Mutating a nanobody against a Flavihumibacter UPF0102 protein

The starting design is a 126-residue nanobody that sits with its CDR2 and CDR3 loops against a helix and neighboring strands of the target, UPF0102 protein A1D16_02585 from Flavihumibacter. All structures here are models, and every effect on binding is predicted from their interfaces rather than measured.

Target sequence, possibly one domain of the protein: MKNANIRTGSYGEQQAVDYLQQLGHQVLHRNWKYQRREIDIISGYQQVLHFTEVKTRMRQQYGLPENAVHAKKLKNMQAAAAAFLELHPQWKRISFDVLAIDMSGENTEIHYFEDLS

Starting nanobody: QVQLVESGGGLVQAGGSLRLSCAASGRTISSYTVGWFRQAPGKEREIVGAILVRYDKTYYADSVRGRVTISRDYAQNTVYLQMNSLKPEDTAVYYCAAVRYITPNGPSRPSLYDYWGQGTQVTVSS

Backbone model:
């Protein structure tokens, strides 16, 4: 019973971390929370700080037009990033990303959308 | 949206080399997967190779492995296809294509790409 409910959320996030590390990212935080703000994954790659939202089981939302990321969600990510950067001012370049994972079929499919702004 | 323009095609002798260019405008290409495709007369469009641009990770079709190289130039927002040891069978219209996401395996099917150039003719004479 418990294993079925845990699989979609925590497995998807681990898949995203593994993929980012495979690409060469240094994963700095998972599920970062500060003053009601949260970011799924914060990572660094070649002087760029990436703020990544992980979306799982969104099979028909893969490959949607670039404006499929809601403006409200982007604003929430920007506010969280600003809070993080006040605490870590050494980072000068940032990116807002979505990592979409479809785990509904037999094979996991990952689509990583960088630089949504 | 990103726009793509291929150049560098032409007539070349068998055994020769060509470098094709895929110049992008409208957006930086770094967040894209770029694929090179070709279509010979009477045949279906087929993958030549692909690059995850930001990560410089490349994938090549078996039919061209060892003879082609895909590279990038951020300053010119351009991806290149270097082709060596050309054969008459390489005669085709070559296309670059892009899709605004990165996957663990470079996508090989044309339907997976959202943006396409107009193509450049490569003709290899015997």

Residues are numbered sequentially along each chain, not by an antibody scheme. The nanobody's Arg54, Tyr55 and Lys57, in CDR2, meet a patch formed by the target's Leu23, His25, Tyr45 and Glu114. Its CDR3, from Arg100 to Pro104, runs along target residues Ile110 to Asp115 and reaches the helix at Tyr19. Each candidate carries mutations in the nanobody and is compared with the incumbent, the best design so far.

1. What does R27N do in CDR1, where Arg27 only grazes the target's Ser117? The calculation disfavors it, and the starting design stays. Asn27 makes no lasting contact. Losing a positive charge near the target's acidic end may matter, but so faint a contact explains little.

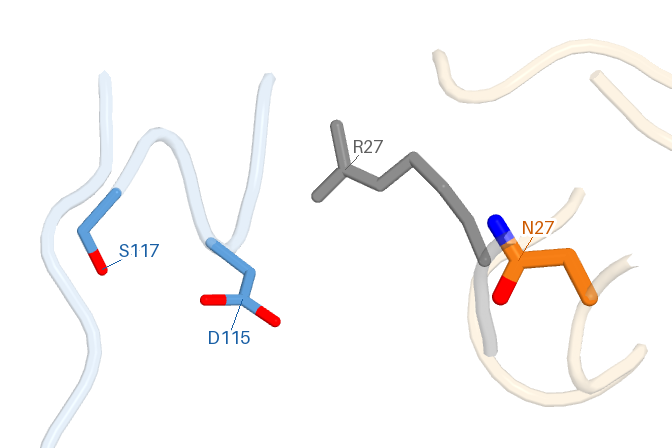
R27N near target Asp115 and Ser117, with the old side chain gray, the new one orange and target residues blue. These views use one predicted model apiece and draw its polar contacts as dashes; the description keeps to bonds found in a majority of the models.

2. Arg54 lies against the target's Tyr45 and forms a salt bridge with its Glu114. How does R54S fare? It is strongly disfavored and is dropped. The nanobody can no longer be placed reliably, probably because serine has neither the reach to cover Tyr45 nor the charge to pair with Glu114.

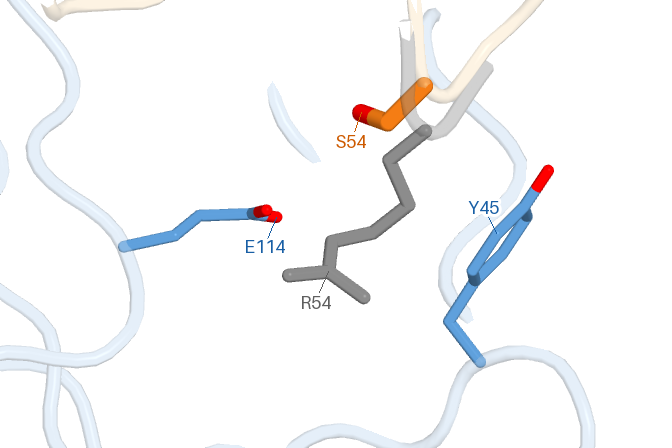
R54S beside target Tyr45 and Glu114.

3. Tyr55 nestles among the target's Leu23, His25, Tyr45 and Glu114, hydrogen bonding to His25 and Glu114, while the nanobody's Tyr115 has no regular contact. What comes of Y55R + Y115R? The calculation comes down heavily against the pair, and the incumbent stands. The binding mode becomes uncertain. Loss of the Tyr55 ring is the likelier cause, though this candidate cannot separate the mutations.

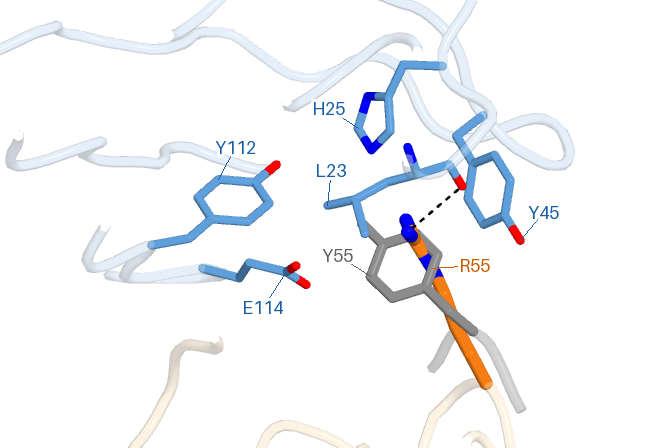
Y55R among target Leu23, His25, Tyr45, Tyr112 and Glu114.

4. What about Y55I + T103F, which replaces the same tyrosine along with Thr103, whose backbone hydrogen bonds to the target's Tyr19? This candidate is strongly disfavored and set aside. No dependable pose emerges. Isoleucine cannot make the tyrosine's side-chain hydrogen bonds and phenylalanine may crowd CDR3, so either could be responsible.

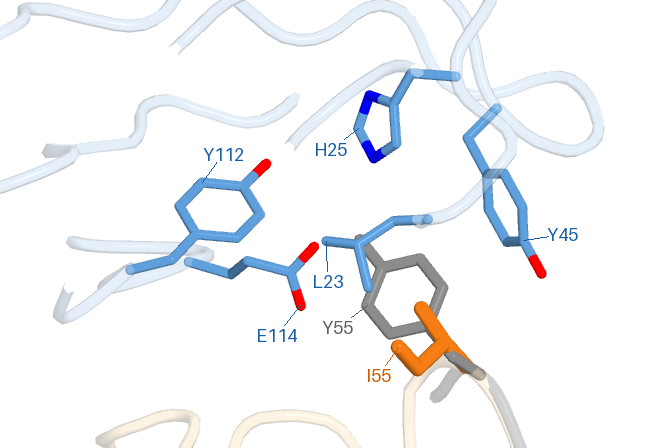
Y55I, laid onto the earlier design's pose, with target Leu23, His25, Tyr45 and Glu114.

5. Ile102 pairs backbone to backbone with the target's Tyr112 and rests against Tyr112 and Glu114. How is I102Y judged? It is favored by the calculation and becomes the incumbent. The pose shifts, and Tyr102 lies against the target's His111 and Phe113, hydrogen bonding to His111. The nanobody's Thr103 now pairs with the backbone of Tyr112, and its Tyr101 with that of Glu114. Some contacts go, including Arg100's bond to target Asp115. An aromatic ring plausibly suits this ring-rich strand, though the gain may belong to the whole rearrangement.

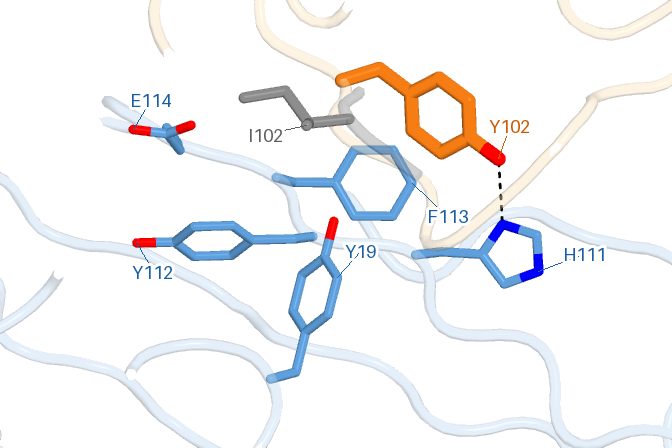
I102Y with target Tyr19, His111, Tyr112, Phe113 and Glu114.

6. Tyr55 both fills and hydrogen bonds to the patch around target His25 and Glu114. What happens when Y55W puts a larger ring there? The calculation disfavors it by a wide margin, so the I102Y design stays. The model cannot settle on a placement. Aromatic character alone seems insufficient, perhaps because tryptophan is bulkier and lacks the hydroxyl.

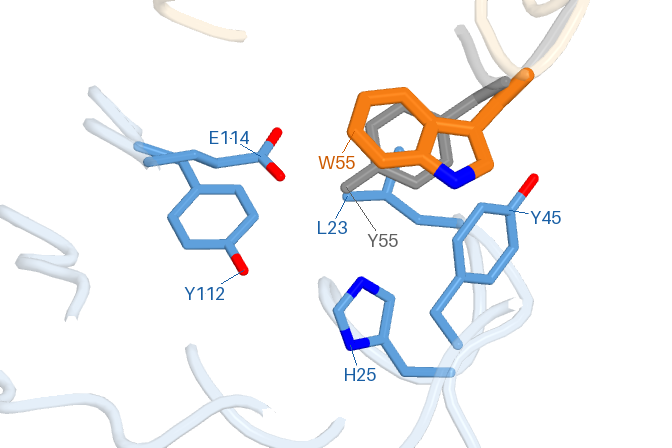
Y55W, laid onto the earlier design's pose, with target Leu23, His25, Tyr45 and Glu114.

7. Ile29 has no stable contact with the target. In the incumbent, Asn105 touches target Tyr19, Glu109 and Ile110 and hydrogen bonds to the backbones of Thr108 and Ile110. How does I29L + N105R compare? The pair is favored, and both mutations are carried forward. Neither new residue holds a lasting contact, but the pose shifts again. Arg54 packs against target Glu114 once more, and Arg100 bonds to the backbones of Glu114 and Asp115. Tyr101 gives up its backbone pairing with Glu114, and Tyr102 its bond to His111. The benefit appears indirect and cannot be assigned to either mutation.

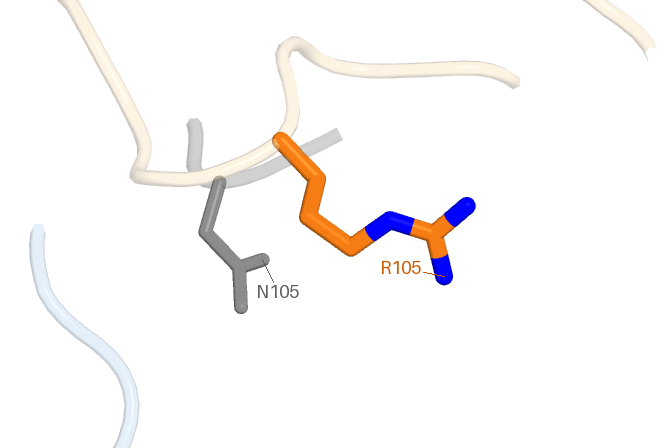
N105R, with the old binder laid onto the new pose and no target residue close enough to draw.

8. What follows from Y55K + R100H, which changes both the tyrosine at target His25 and the arginine holding the backbones of target Glu114 and Asp115? The calculation strongly disfavors the combination, and neither mutation is kept. The docking becomes unreliable. Lysine lacks the ring and histidine lacks arginine's reach, so both sites may suffer.

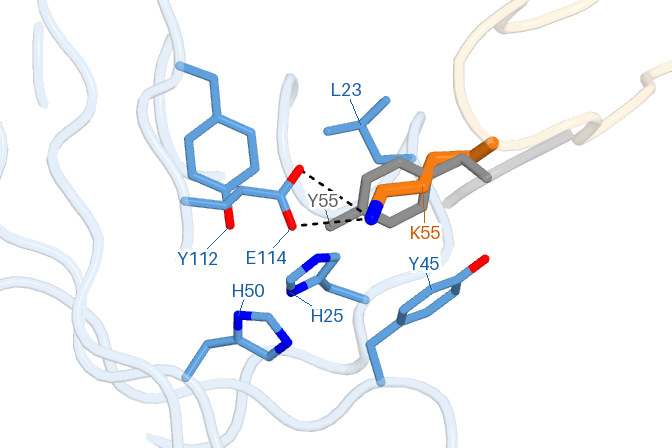
Y55K among target Leu23, His25, Tyr45, His50, Tyr112 and Glu114.

9. Leu52, in CDR2, just brushes the target's Tyr19 and Leu23. What is the effect of L52T? It is heavily disfavored, and the leucine stays. No trustworthy pose is found, which such light contacts do not explain. Leucine may support the loop or shield the neighboring interface in a way that smaller, more polar threonine cannot.

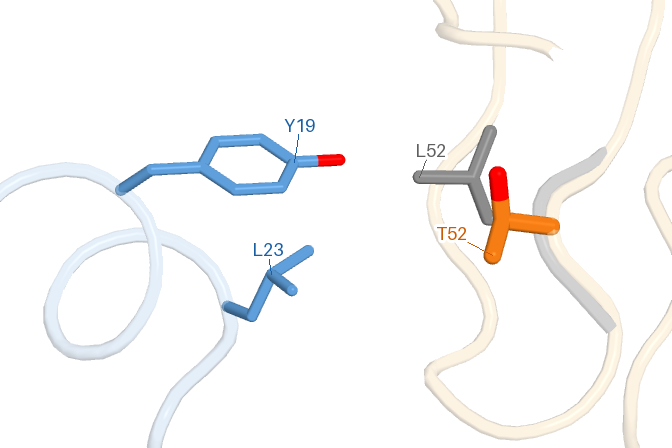
L52T, laid onto the earlier design's pose, near target Tyr19 and Leu23.

10. Ser31 makes glancing contact with target Glu114 and Asp115, whose backbones Arg100 hydrogen bonds to. Where does S31G + R100H land? Strongly disfavored by the calculation, it leaves the incumbent in place. The nanobody's position is left in doubt. R100H now appears in two such candidates, which casts suspicion on it, but glycine could also loosen CDR1.

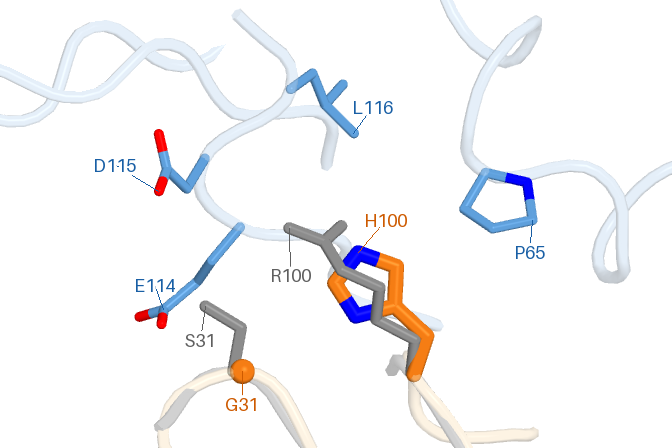
R100H + S31G, laid onto the earlier design's pose, with target Pro65, Glu114, Asp115 and Leu116.

11. Lys57 leans on the target's Leu23. How does K57L, with a purely hydrophobic side chain, fare? The calculation weighs heavily against it, and it is discarded. The complex has no well-defined arrangement. Lysine's long stem may cover Leu23 while its charged tip stays in water, which branched leucine cannot imitate.

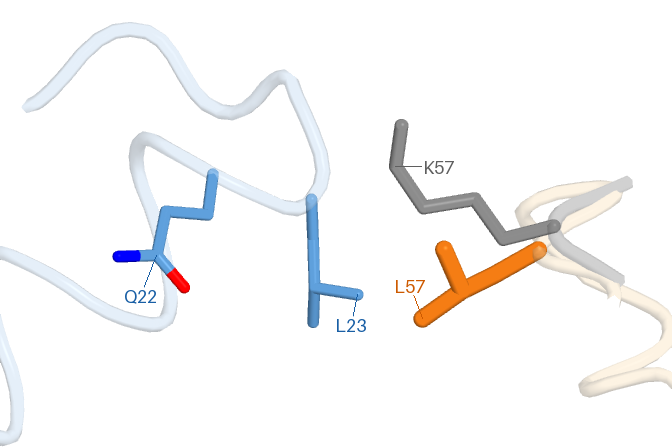
K57L, laid onto the earlier design's pose, beside target Gln22 and Leu23.

12. Tyr55 touches the target's hydrophobic Leu23 and Tyr45 as well as its polar His25 and Glu114. What does Y55L do? It is disfavored by a large margin and goes no further. With no convincing pose to inspect, the inference is that hydrophobic bulk cannot replace a flat ring that also hydrogen bonds.

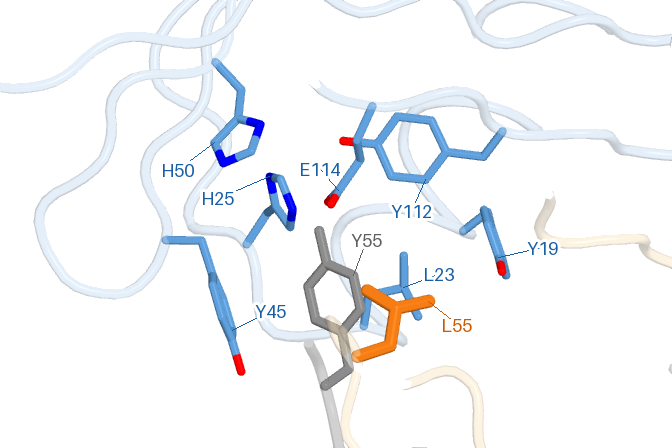
Y55L, laid onto the earlier design's pose, with target Leu23, His25, Tyr45 and Glu114.

13. What if K57Y offers target Leu23 a ring in place of the lysine resting on it? The calculation strongly disfavors the swap, so Lys57 remains. The placement is again uncertain. Leucine and tyrosine both give up lysine's charge and flexibility, and either property could matter. The contact with Leu23 does not settle which.

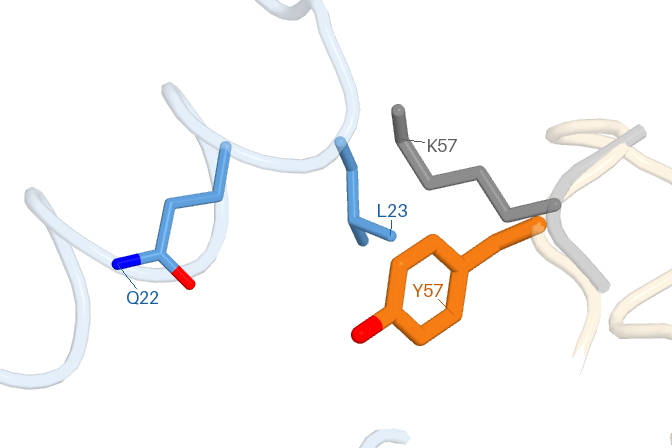
K57Y, laid onto the earlier design's pose, beside target Gln22 and Leu23.

14. How does Y55E compare, putting a carboxylate where Tyr55 hydrogen bonds to target His25 and Glu114? This mutation is heavily disfavored and is not kept. It yields no credible docking. Glutamate probably repels Glu114 and, like every other replacement tried here, lacks tyrosine's combination of ring and hydroxyl.

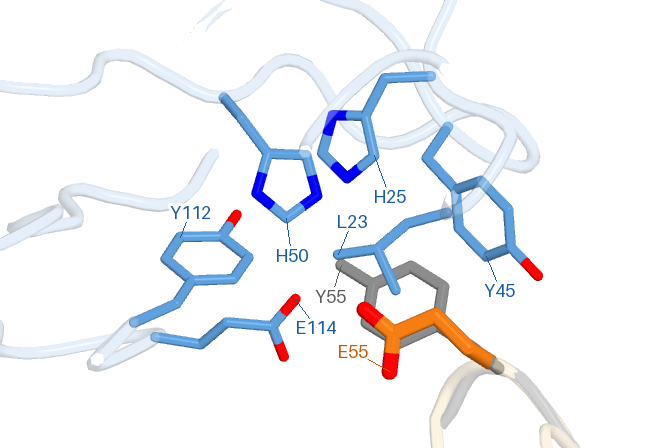
Y55E, laid onto the earlier design's pose, with target Leu23, His25, Tyr45 and Glu114.

15. Pro104 sits against the target's Tyr19 and Ile110. What does P104N bring? The calculation favors it, making it the new incumbent. Asn104 keeps both contacts, adds Glu109, and hydrogen bonds to the backbones of target Thr108 and Ile110, much as Asn105 once did. The nanobody's Thr103 gains a bond to the Ile110 backbone while losing touch with His111, and its Arg105 now reaches Glu109. Asparagine's amide likely satisfies exposed backbone groups that proline, having no hydrogen bond donor, cannot.

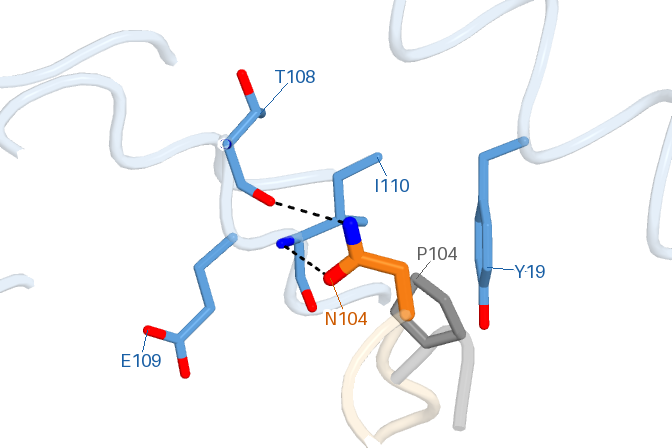
P104N with target Tyr19, Thr108, Glu109 and Ile110.

16. Arg105 now lies against the target's Glu109 and forms a salt bridge with it. What is the result of R105A? The calculation is essentially indifferent, and the incumbent keeps its arginine. Ala105 still touches Glu109 without the charge pairing. The bridge seems to add little, perhaps because water competes for it at the rim of the interface.

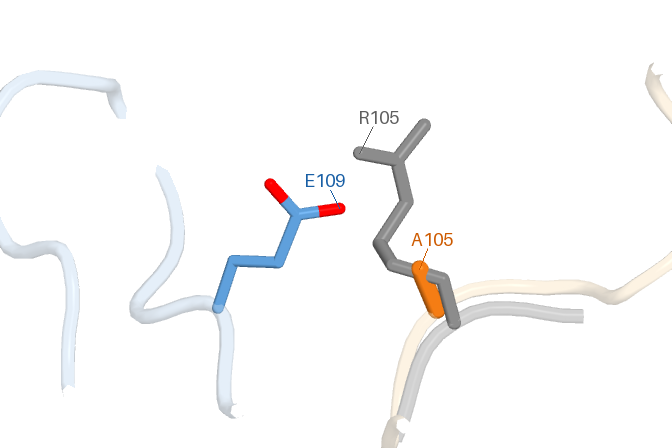
R105A beside target Glu109.

17. What happens when R54D reverses the charge of Arg54, which covers target Tyr45 and pairs with target Glu114? The reversal is strongly disfavored by the calculation, and the incumbent holds. No reliable pose remains. Aspartate would face a like charge and, as with serine, is probably too short to stand in for arginine.

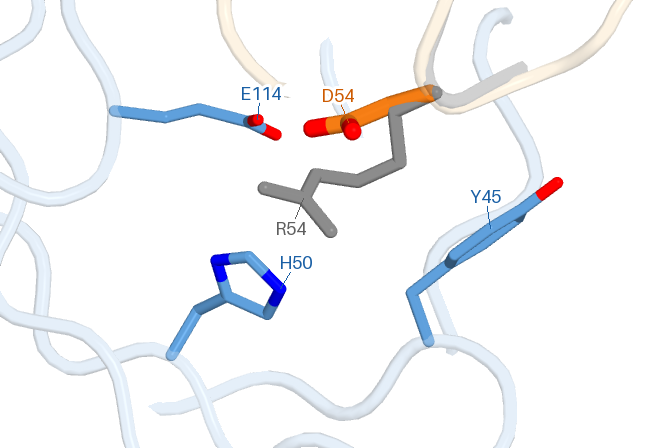
R54D, laid onto the earlier design's pose, with target Tyr45, His50 and Glu114.

The best design overall is candidate 15, carrying I29L + I102Y + P104N + N105R. The calculation favors it strongly over the starting design and models its interface with confidence.

Final nanobody: QVQLVESGGGLVQAGGSLRLSCAASGRTLSSYTVGWFRQAPGKEREIVGAILVRYDKTYYADSVRGRVTISRDYAQNTVYLQMNSLKPEDTAVYYCAAVRYYTNRGPSRPSLYDYWGQGTQVTVSS

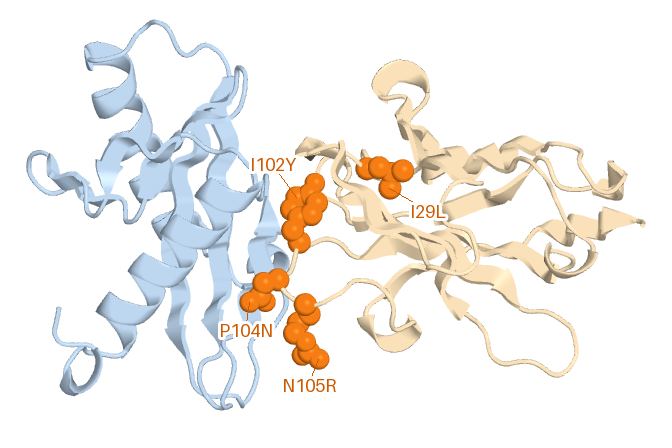
The whole final complex, with the target pale blue, the nanobody pale orange and the side chains that differ from the start as orange spheres.

Against the target's Leu23, His25, Tyr45 and Glu114, the predictions favor the original CDR2. Binder position 54 wants a long, positive side chain that covers Tyr45 and pairs with Glu114. Position 55 wants tyrosine's ring and hydroxyl, since tryptophan, leucine and glutamate are each strongly disfavored on their own. Lysine at 57 and leucine at 52 are worth keeping despite their modest contacts, as is Arg27 in CDR1.

Along the target's strand, the predictions favor a CDR3 that hydrogen bonds to backbone. Arg100 holds Glu114 and Asp115, though it is never mutated alone, and Tyr101 lies on His111 and Phe113. Tyrosine is preferred to isoleucine at 102, where in the final model it pairs with the backbone of Tyr112 and rests on Tyr112 and Glu114. Thr103 links Tyr19 and Ile110, and 104 is best served by an amide that reaches the backbones of Thr108 and Ile110. Position 105 needs no salt bridge to Glu109. The changes to avoid, by these predictions, are short or acidic side chains facing Glu114, hydrophobic replacements for Lys57, and the loss of Tyr55.